Binding surface and sequence changes of a nanobody against glycine reductase complex protein

The nanobody covers a mixed surface on the glycine reductase complex protein from Vescimonas. The start of the target chain, a loop with both greasy and polar side chains, an acidic stretch of helix and an aromatic chain end come together there. No laboratory data enter this account: the structures and all effects on binding are predicted by computation. Residues are numbered sequentially along each chain.

Target sequence: MYLIVTNNPMAAKEFAGQGEVRLYPEDTYREILVRARDLVYIGHRLCNHPLYGSLRPHETPYRTVVLSDRPQTPDEEECLIMSEAITRIDTFTPPDRAKMPQRILEDYQMIDCSLVRNTFAF

Starting nanobody: QVQLAESGGGLVQAGGSLRLSCAASGRTYFIEAMGWFRQAPGKERDFVAGIRRAGGKTYYADSVKGRFTITRDNYKNTLYLQMDSLKPEDTAVYYCKGQIFDMDTLEEYDVWGQGTLVTVSS

Here is the predicted structure of the unmutated complex.
């Protein structure tokens, strides 16, 4: 089972069967990465890359991070992955969700779900 | 760039065993999945076995289920294929494949090794 940290309500619904879903619908992409980073720092293992996907980080407001459901010894490489990912997204201007049409938001939600599905399949 | 190097191939009698290794070297960004494929002379490259980072889930072609076992050592970024009860039909060049996310370029790509020959004599 997994621990899933997301601001995407569509992902929360689709992946509810995969484990514990923590939905933060008001979080930015960056705030999701910070929450995931803190979990990796206490030993949760990273199951998908926080910047994974064909979408550029600055184009989508949504991100879903999949972690192991229980902590182990923290992994230094995965801690660096999370800190580097946050540093990387800070080089982009984030999208303003308030100015995006609902249909576009739903498209980005669907795209995020499609990328996350790859985490659970070969 | 990540590079994959296979080893452990050779000649073996039917009913015997071999263990293949695939070592990842170079700068390792994020290996999302790894797998083994094989190509017999005059045939397409066929999937043999795979393992995803998430939960260590393993996948096998029907023709090898129960005989082959895939494992991954996350500390060494080394993939193994234990091949038991080998048959002449298993004769092929075996390739290691990695699915990589590159943080520097924000691109995902597949990487292949050069292959290791397995010959199973009757």
């Amino acid at each position: 089972m997994y621990l899933i940290v997301t601001n995407n309500p569509m992902a929360a619904k689709e992946f509810a069967g995969q484990g514990e879903v923590r939905l933060y619908p008001e979080d930015t992409y960056r705030e999701i990465l910070v929450r995931a980073r803190d979990l990796v720092y206490i030993g949760h293992r990273l199951c998908n890359h926080p910047l994974y996907g064909s979408l550029r980080p600055h184009e989508t407001p949504y991100r879903t991070v999949v972690l192991s459901d229980r902590p182990q010894t923290p992994d230094e490489e995965e801690c660096l992955i999370m800190s580097e990912a946050i540093t990387r997204i800070d080089t982009f201007t984030p999208p303003d969700r308030a100015k995006m049409p609902q249909r576009i938001l739903e498209d980005y939600q669907m795209i995020d779900c499609s990328l996350v599905r790859n985490t659970f399949a070969f | 760039q990540v590079q994959l190097a296979e080893s452990g191939g050779g000649l073996v009698q039917a009913g015997g065993s071999l263990r293949l290794s695939c070592a990842a070297s170079g700068r390792t960004y994020f290996i999302e999945a790894m797998g083994w494929f094989r190509q017999a002379p005059g045939k397409e490259r066929d999937f043999v076995a795979g393992i995803r980072r998430a939960g260590g889930k393993t996948y096998y072609a029907d023709s090898v289920k129960g005989r082959f076992t895939i494992t991954r050592d996350n500390y060494k970024n080394t993939l193994y294929l234990q091949m038991d009860s080998l048959k002449p039909e298993d004769t092929a060049v075996y390739y290691c494949k990695g699915q990589i996310f590159d943080m520097d370029t924000l691109e995902e790509y597949d990487v292949w090794g050069q292959g290791t020959l397995v010959t199973v004599s009757s």

In the starting model, the binder's first loop places Phe30 against target residues Leu46, Asn48, His49 and Ile81. The second loop reaches Tyr2 and the chain end through Arg52, Ala54 and Tyr59, while Arg53 pairs with Glu78. The third loop lays Phe101, Met103 and Leu106 near Leu51. Each step below modifies the reference, the most favored design so far, and a step becomes the new reference only if it is favored over it.

1. The first step combines Ala33→Ser, Ala54→Leu and Phe101→Tyr. The modelled interface deteriorates greatly, and the reference stays. Ala33 touches target Phe122, Ala54 sits against Tyr2, Cys47 and Thr119, and Phe101 packs on His49, Leu51 and Tyr52. The new model gives no reliable placement, so the new contacts cannot be read. Leu54 may be too bulky for its close quarters, but the three changes are not separated.

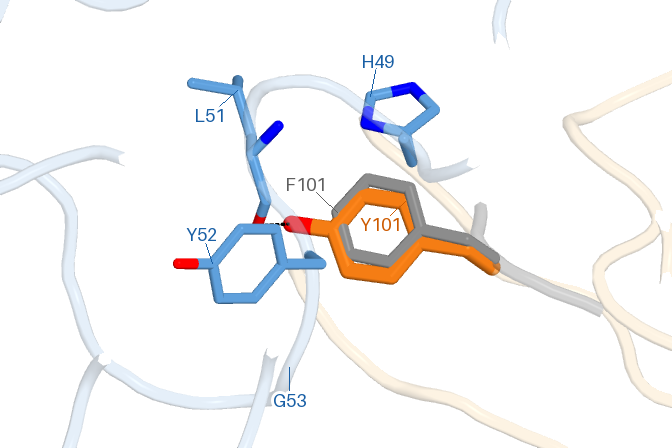
Close-up of Phe101→Tyr with target residues His49, Leu51, Tyr52 and Gly53; the old side chain is gray, the new one orange and the target blue. In every panel, a dashed line is a polar contact in that particular model; the discussion ignores those that don't recur across predictions.

2. In the second loop, Arg52→Glu is tested alone. The calculation disfavors it, and the reference is kept. The Arg52 side chain hydrogen-bonds to the backbone of target Asn118, Thr119 and Ala121 and packs along the chain end. Glu52 turns to Tyr2 instead, with a hydrogen bond and packing. One new polar contact probably does not repay the several that are lost.

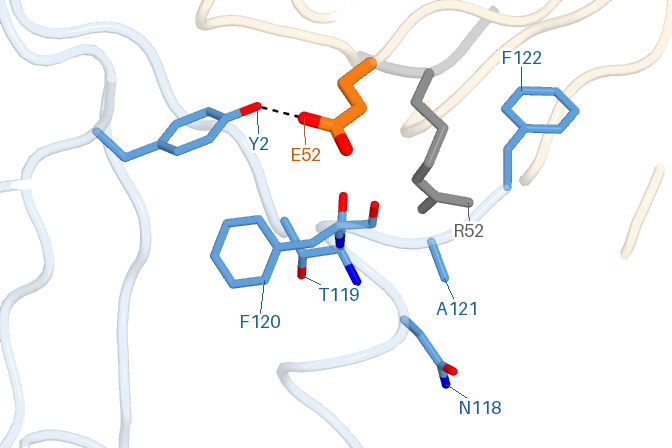
Close-up of Arg52→Glu with target residues Tyr2, Asn118, Thr119, Phe120, Ala121 and Phe122.

3. Glu32→Asn, in the first loop, is also a single change. It leaves the prediction essentially level, and the reference is retained. Glu32 packs on target Tyr52, whereas the shorter Asn32 only grazes it. The near-tie suggests that this contact contributes little.

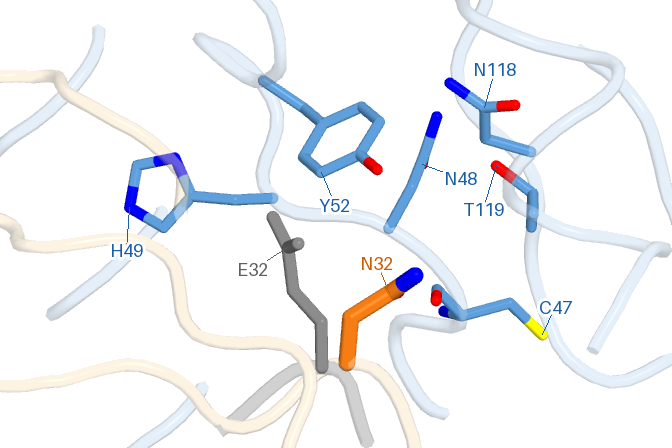
Close-up of Glu32→Asn with target residues Cys47, Asn48, His49, Tyr52, Asn118 and Thr119.

4. Phe30→Tyr and Glu32→Tyr in the first loop are joined by Tyr59→Pro in the second. This set is strongly disfavored by the calculation, so the reference does not move. Phe30 lies among Leu46, Asn48, His49 and Ile81; Tyr59 hydrogen-bonds to the backbone of Phe120 and packs on Ala121 and Phe122. The changed binder has no trustworthy position in the model. Pro59 offers no aromatic ring to set against Phe122, which may contribute, though the blame cannot be divided.

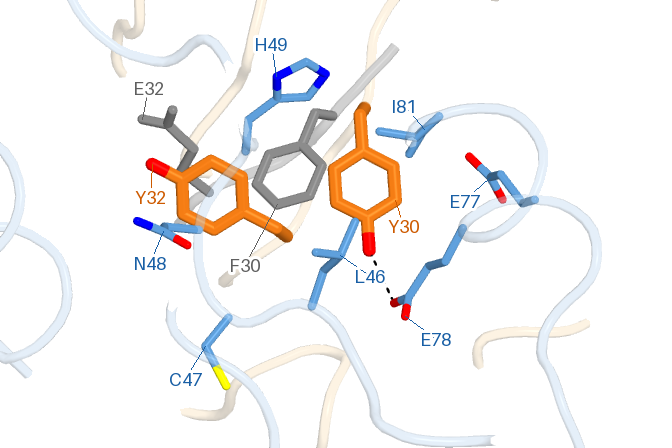
Close-up of Phe30→Tyr and Glu32→Tyr with target residues Leu46, Cys47, Asn48, His49, Glu77, Glu78 and Ile81.

5. Tyr59→His is combined with two third-loop changes, Met103→Glu and Glu108→Ile. The outcome is about even, and the reference remains. His59 keeps the packing on Phe122 but loses the hydrogen bond to the Phe120 backbone. Glu103 gives up Met103's packing on His49 and Leu51, hydrogen-bonds to His49, and lies near the like-charged Glu84. Ile108 still packs on Tyr52, without Glu108's hydrogen bond. Gains and losses seem to offset one another.

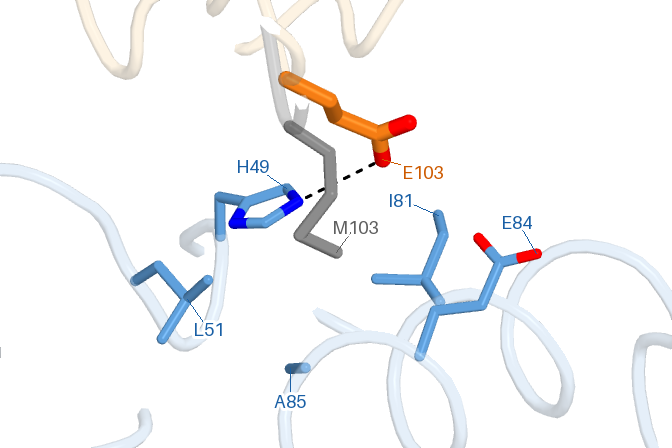
Close-up of Met103→Glu with target residues His49, Leu51, Ile81, Glu84 and Ala85.

6. Three first-loop changes come together: Tyr29→Trp, Phe30→Glu and Ala33→Arg. The predicted interface is much worse, and the reference is unchanged. Tyr29 merely brushes Glu77, Phe30 fills its place near Leu46 and Ile81, and Ala33 touches Phe122. No dependable placement emerges for the new side chains. A charged Glu30 is likely a poor substitute for a greasy ring beside Leu46 and Ile81, but the step does not isolate it or judge Arg33.

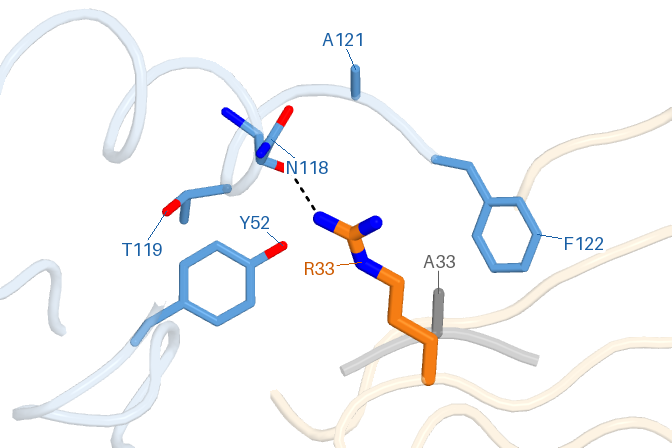
Close-up of Ala33→Arg with target residues Tyr52, Asn118, Thr119, Ala121 and Phe122.

7. Ile100→Val is a lone change in the third loop. The modelled interface improves, and Val100 enters the reference. Neither side chain holds a steady contact with the target, so the contacts do not explain the gain.

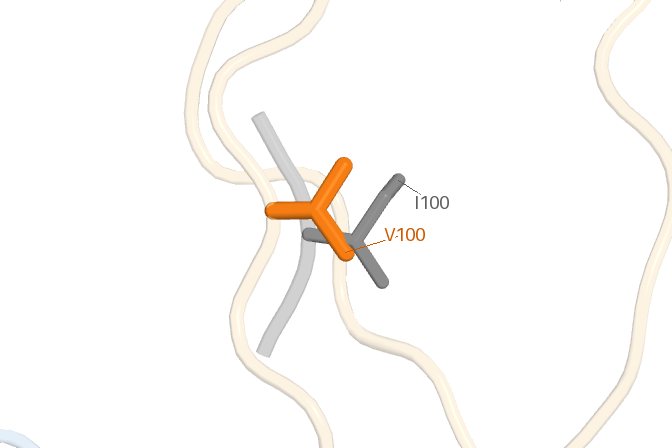
Close-up of Ile100→Val, where no target residue is close enough to be drawn.

8. Ala54→Met is made with Phe101→Asp and Met103→Trp. The calculation disfavors the combination, and the reference with Val100 stands. The binder shifts on the target. Met54 spreads over Leu46, Cys47, Asn48, His49 and Ile81, while Phe30 loses its packing on Leu46, Asn48 and His49. Asp101 leaves His49, Leu51 and Tyr52 for Gly53, and Trp103 keeps His49 and Leu51 but not Glu84 or Ala85. Asp104 gains a salt bridge with Arg88. Replacing the aromatic Phe101 with a charged residue may be part of the cost.

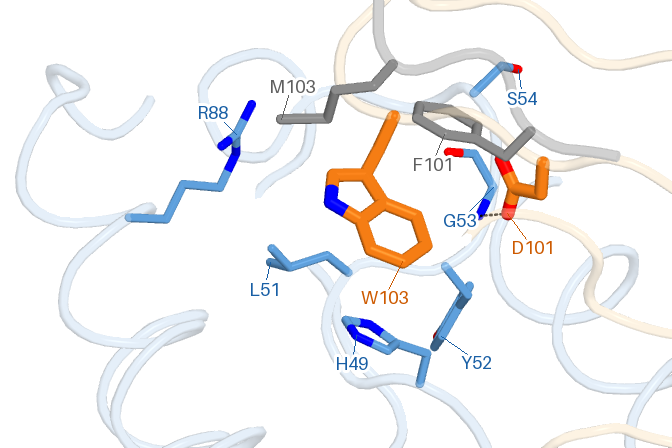
Close-up of Met103→Trp and Phe101→Asp with target residues His49, Leu51, Tyr52, Gly53, Ser54 and Arg88, the old binder laid onto the new pose.

9. Ala33→Arg, Gln99→Arg and Met103→Leu are introduced together. The set is favored by the calculation, and all three changes join the reference. The binder shifts again. Arg33 hydrogen-bonds to Asn118 and to the backbone of Asn118 and Ala121, and packs on Thr119 and Phe122, where Ala33 touched only Phe122. Arg99 just grazes Asn118; Leu103 exchanges Met103's contacts for Ile81. Phe30 loses Leu46, Asn48 and His49 but gains Glu78. The longer, polar Arg33 plausibly helps by reaching the chain end, though the gain belongs to the set.

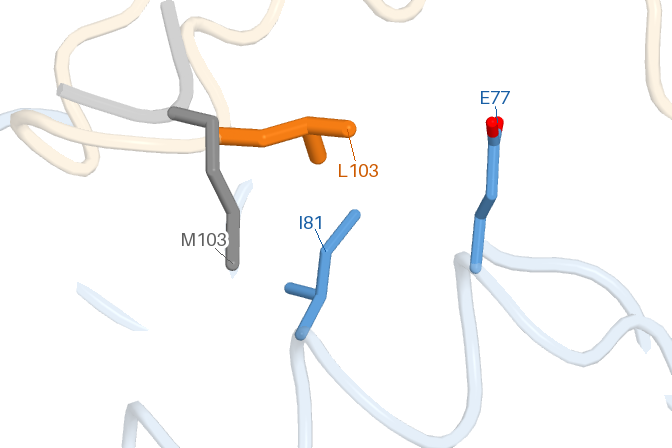
Close-up of Met103→Leu with target residues Glu77 and Ile81, the old binder laid onto the new pose.

10. Glu32→Asn and Arg52→Glu are made again, now with Gly55→Leu. The modelled interface improves greatly, and the three changes are carried forward. Asn32 keeps Glu32's contact with Cys47. Glu52 hydrogen-bonds to Tyr2 and packs on it, replacing Arg52's bonds to the backbone of Cys47 and Thr119. Gly55 had only a hydrogen bond from its backbone to Gln72; Leu55 packs on Met1, Tyr2 and Ser68. Phe30 regains Leu46 and Asn48 and adds Cys47. The greasy cover from Leu55 is a likely contributor, but it was not tested alone.

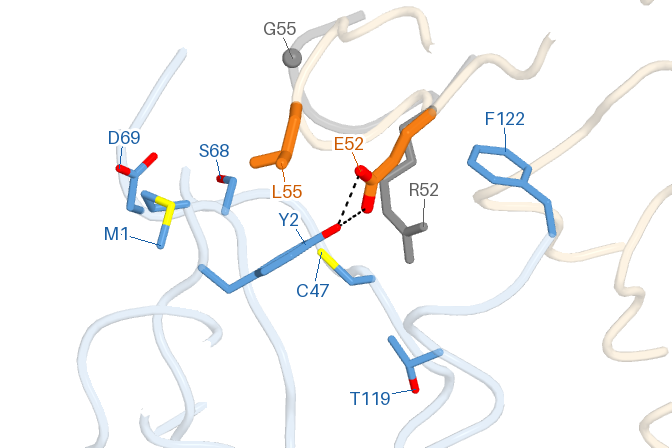
Close-up of Arg52→Glu and Gly55→Leu with target residues Met1, Tyr2, Cys47, Ser68, Asp69, Thr119 and Phe122.

11. Tyr29→Phe, Glu52→Ile and Leu55→Gly are all placed on this reference. The result falls far below it, and the reference holds. Phe29 brushes Glu77 just as Tyr29 did. Ile52 swaps Tyr2 for Phe120 and Phe122, while Gly55 retains only a faint touch on Tyr2. Arg33 loses its hydrogen bond to Tyr2, although Ala54 gains one through its backbone. Loss of the greasy Leu55 side chain over Met1 may account for part of the decline.

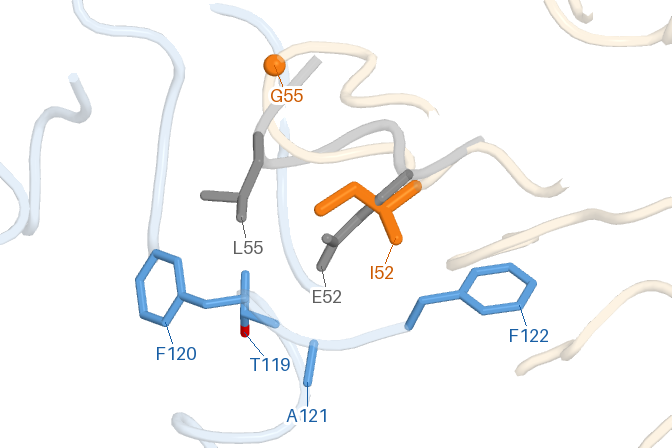
Close-up of Glu52→Ile and Leu55→Gly with target residues Thr119, Phe120, Ala121 and Phe122, the old binder laid onto the new pose.

12. Phe30→Leu, Gly50→Ala and Leu103→Ile touch all three loops. They are heavily disfavored, leaving the reference in place. Phe30 packs on Leu46, Cys47, Asn48 and His49; Leu30 has no steady contact. Ala50 gains packing on Phe122, but Ile103 loses Ile81, and Ala54 loses Arg45 and Cys47. Leu30, smaller and without a ring, probably fills the space less well.

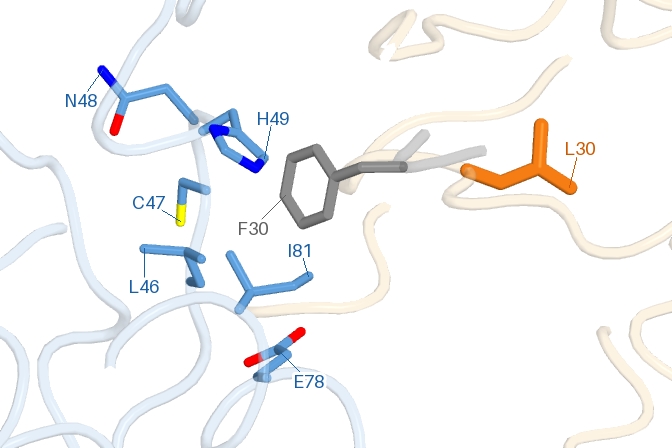
Close-up of Phe30→Leu with target residues Leu46, Cys47, Asn48, His49, Glu78 and Ile81.

13. Phe30→Val is combined with Arg33→Trp and Arg99→Ser. The prediction drops sharply, and the reference persists. Besides Phe30's contacts, the set alters Arg33, which hydrogen-bonds to Tyr2 and the Phe120 backbone, and Arg99, which packs on Asn118. The replacements cannot be placed with confidence. Trp33 lacks arginine's charge and much of its hydrogen-bonding capacity, a possible but unseparated cause.

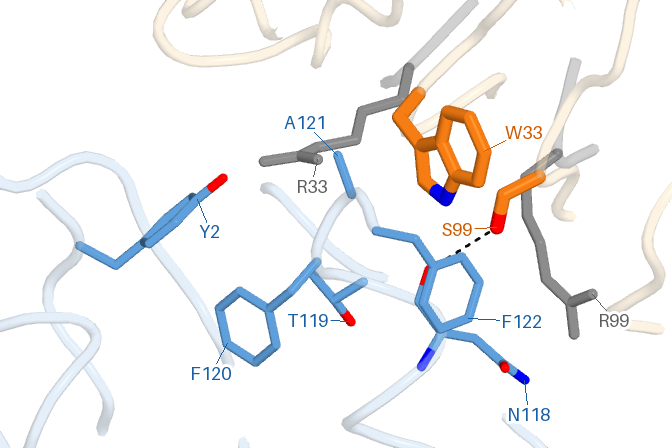
Close-up of Arg33→Trp and Arg99→Ser with target residues Tyr2, Asn118, Thr119, Phe120, Ala121 and Phe122.

14. Glu52→Tyr, Arg53→Tyr and Ala54→Glu replace three neighbors in the second loop. The modelled interface deteriorates severely, so nothing is carried forward. Glu52 bonds to Tyr2, Arg53 forms salt bridges with Asp75 and Glu78 despite lying near Arg45, and Ala54 packs on Arg45 and Cys47. The new loop has no clear position. Tyr53 cannot supply the positive charge that faces the two acids, which may matter here.

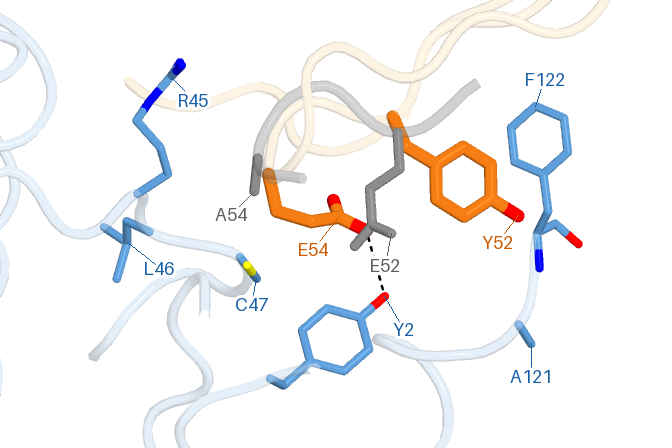
Close-up of Ala54→Glu and Glu52→Tyr with target residues Tyr2, Arg45, Leu46, Cys47, Ala121 and Phe122.

15. Thr28→Ala, Asn32→Met and Ala54→Gly are made together. The calculation ranks the set far lower, and the reference is unaltered. Position 28 has no steady target contact before or after. Met32 trades Cys47 for Asn48, and Gly54 only skims Arg45, Leu46 and Cys47. Arg33 loses the Phe120 backbone and Arg53 loses Asp75, while Phe101 gains Tyr52 and Leu103 gains His49. Gly54 has no side chain with which to pack, one plausible source of loss.

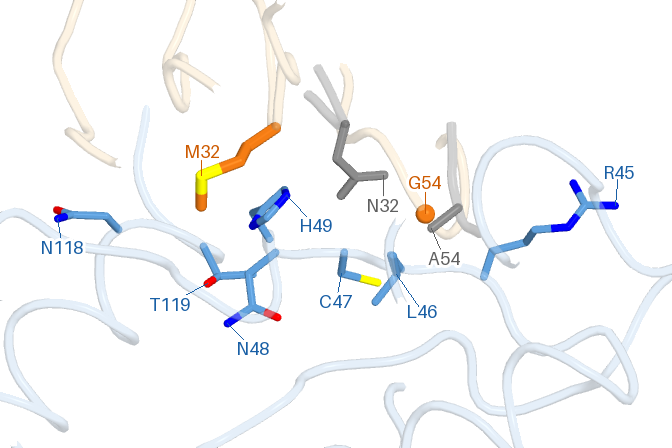
Close-up of Ala54→Gly and Asn32→Met with target residues Arg45, Leu46, Cys47, Asn48, His49, Asn118 and Thr119.

The overall best design is therefore the reference set at step 10. It carries Glu32→Asn, Ala33→Arg, Arg52→Glu, Gly55→Leu, Gln99→Arg, Ile100→Val and Met103→Leu, and is predicted to be far better than the start.

Final nanobody: QVQLAESGGGLVQAGGSLRLSCAASGRTYFINRMGWFRQAPGKERDFVAGIERALGKTYYADSVKGRFTITRDNYKNTLYLQMDSLKPEDTAVYYCKGRVFDLDTLEEYDVWGQGTLVTVSS

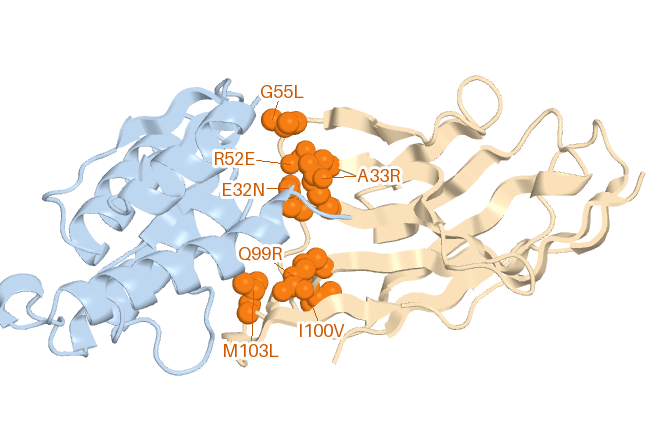
The whole final complex, with the target pale blue, the binder pale orange and the side chains that differ from the start shown as orange spheres.

What this target wants from a binder

The predictions favor a large aromatic residue at binder position 30, against target Leu46, Cys47, Asn48 and His49. Tyr, Glu, Leu and Val there all belong to strongly disfavored sets, though none was tested alone. Near the chain end, Arg33 suits a region offering polar backbone and aromatic rings. At position 53, a positive charge suits Asp75 and Glu78.

Position 54 appears to want a small side chain that still packs: sets with Leu, Met, Glu or Gly all fare worse than Ala. Beside it, a greasy Leu55 covers Met1 and Tyr2. Position 52 depends on its surroundings, since Glu is disfavored alone in the starting design yet belongs to the most favored set. An aromatic residue at 59 keeps contact with Phe122, and His is tolerated within a mixed set. Phe101 fits His49 and Leu51, and Leu103 fits Ile81.

The changes to avoid are charge or lost bulk at position 30, loss of the positive charge at 53, and either bulk or glycine at 54. Only Arg52→Glu, Glu32→Asn and Ile100→Val were judged singly; the other lessons rest on combined changes and remain provisional.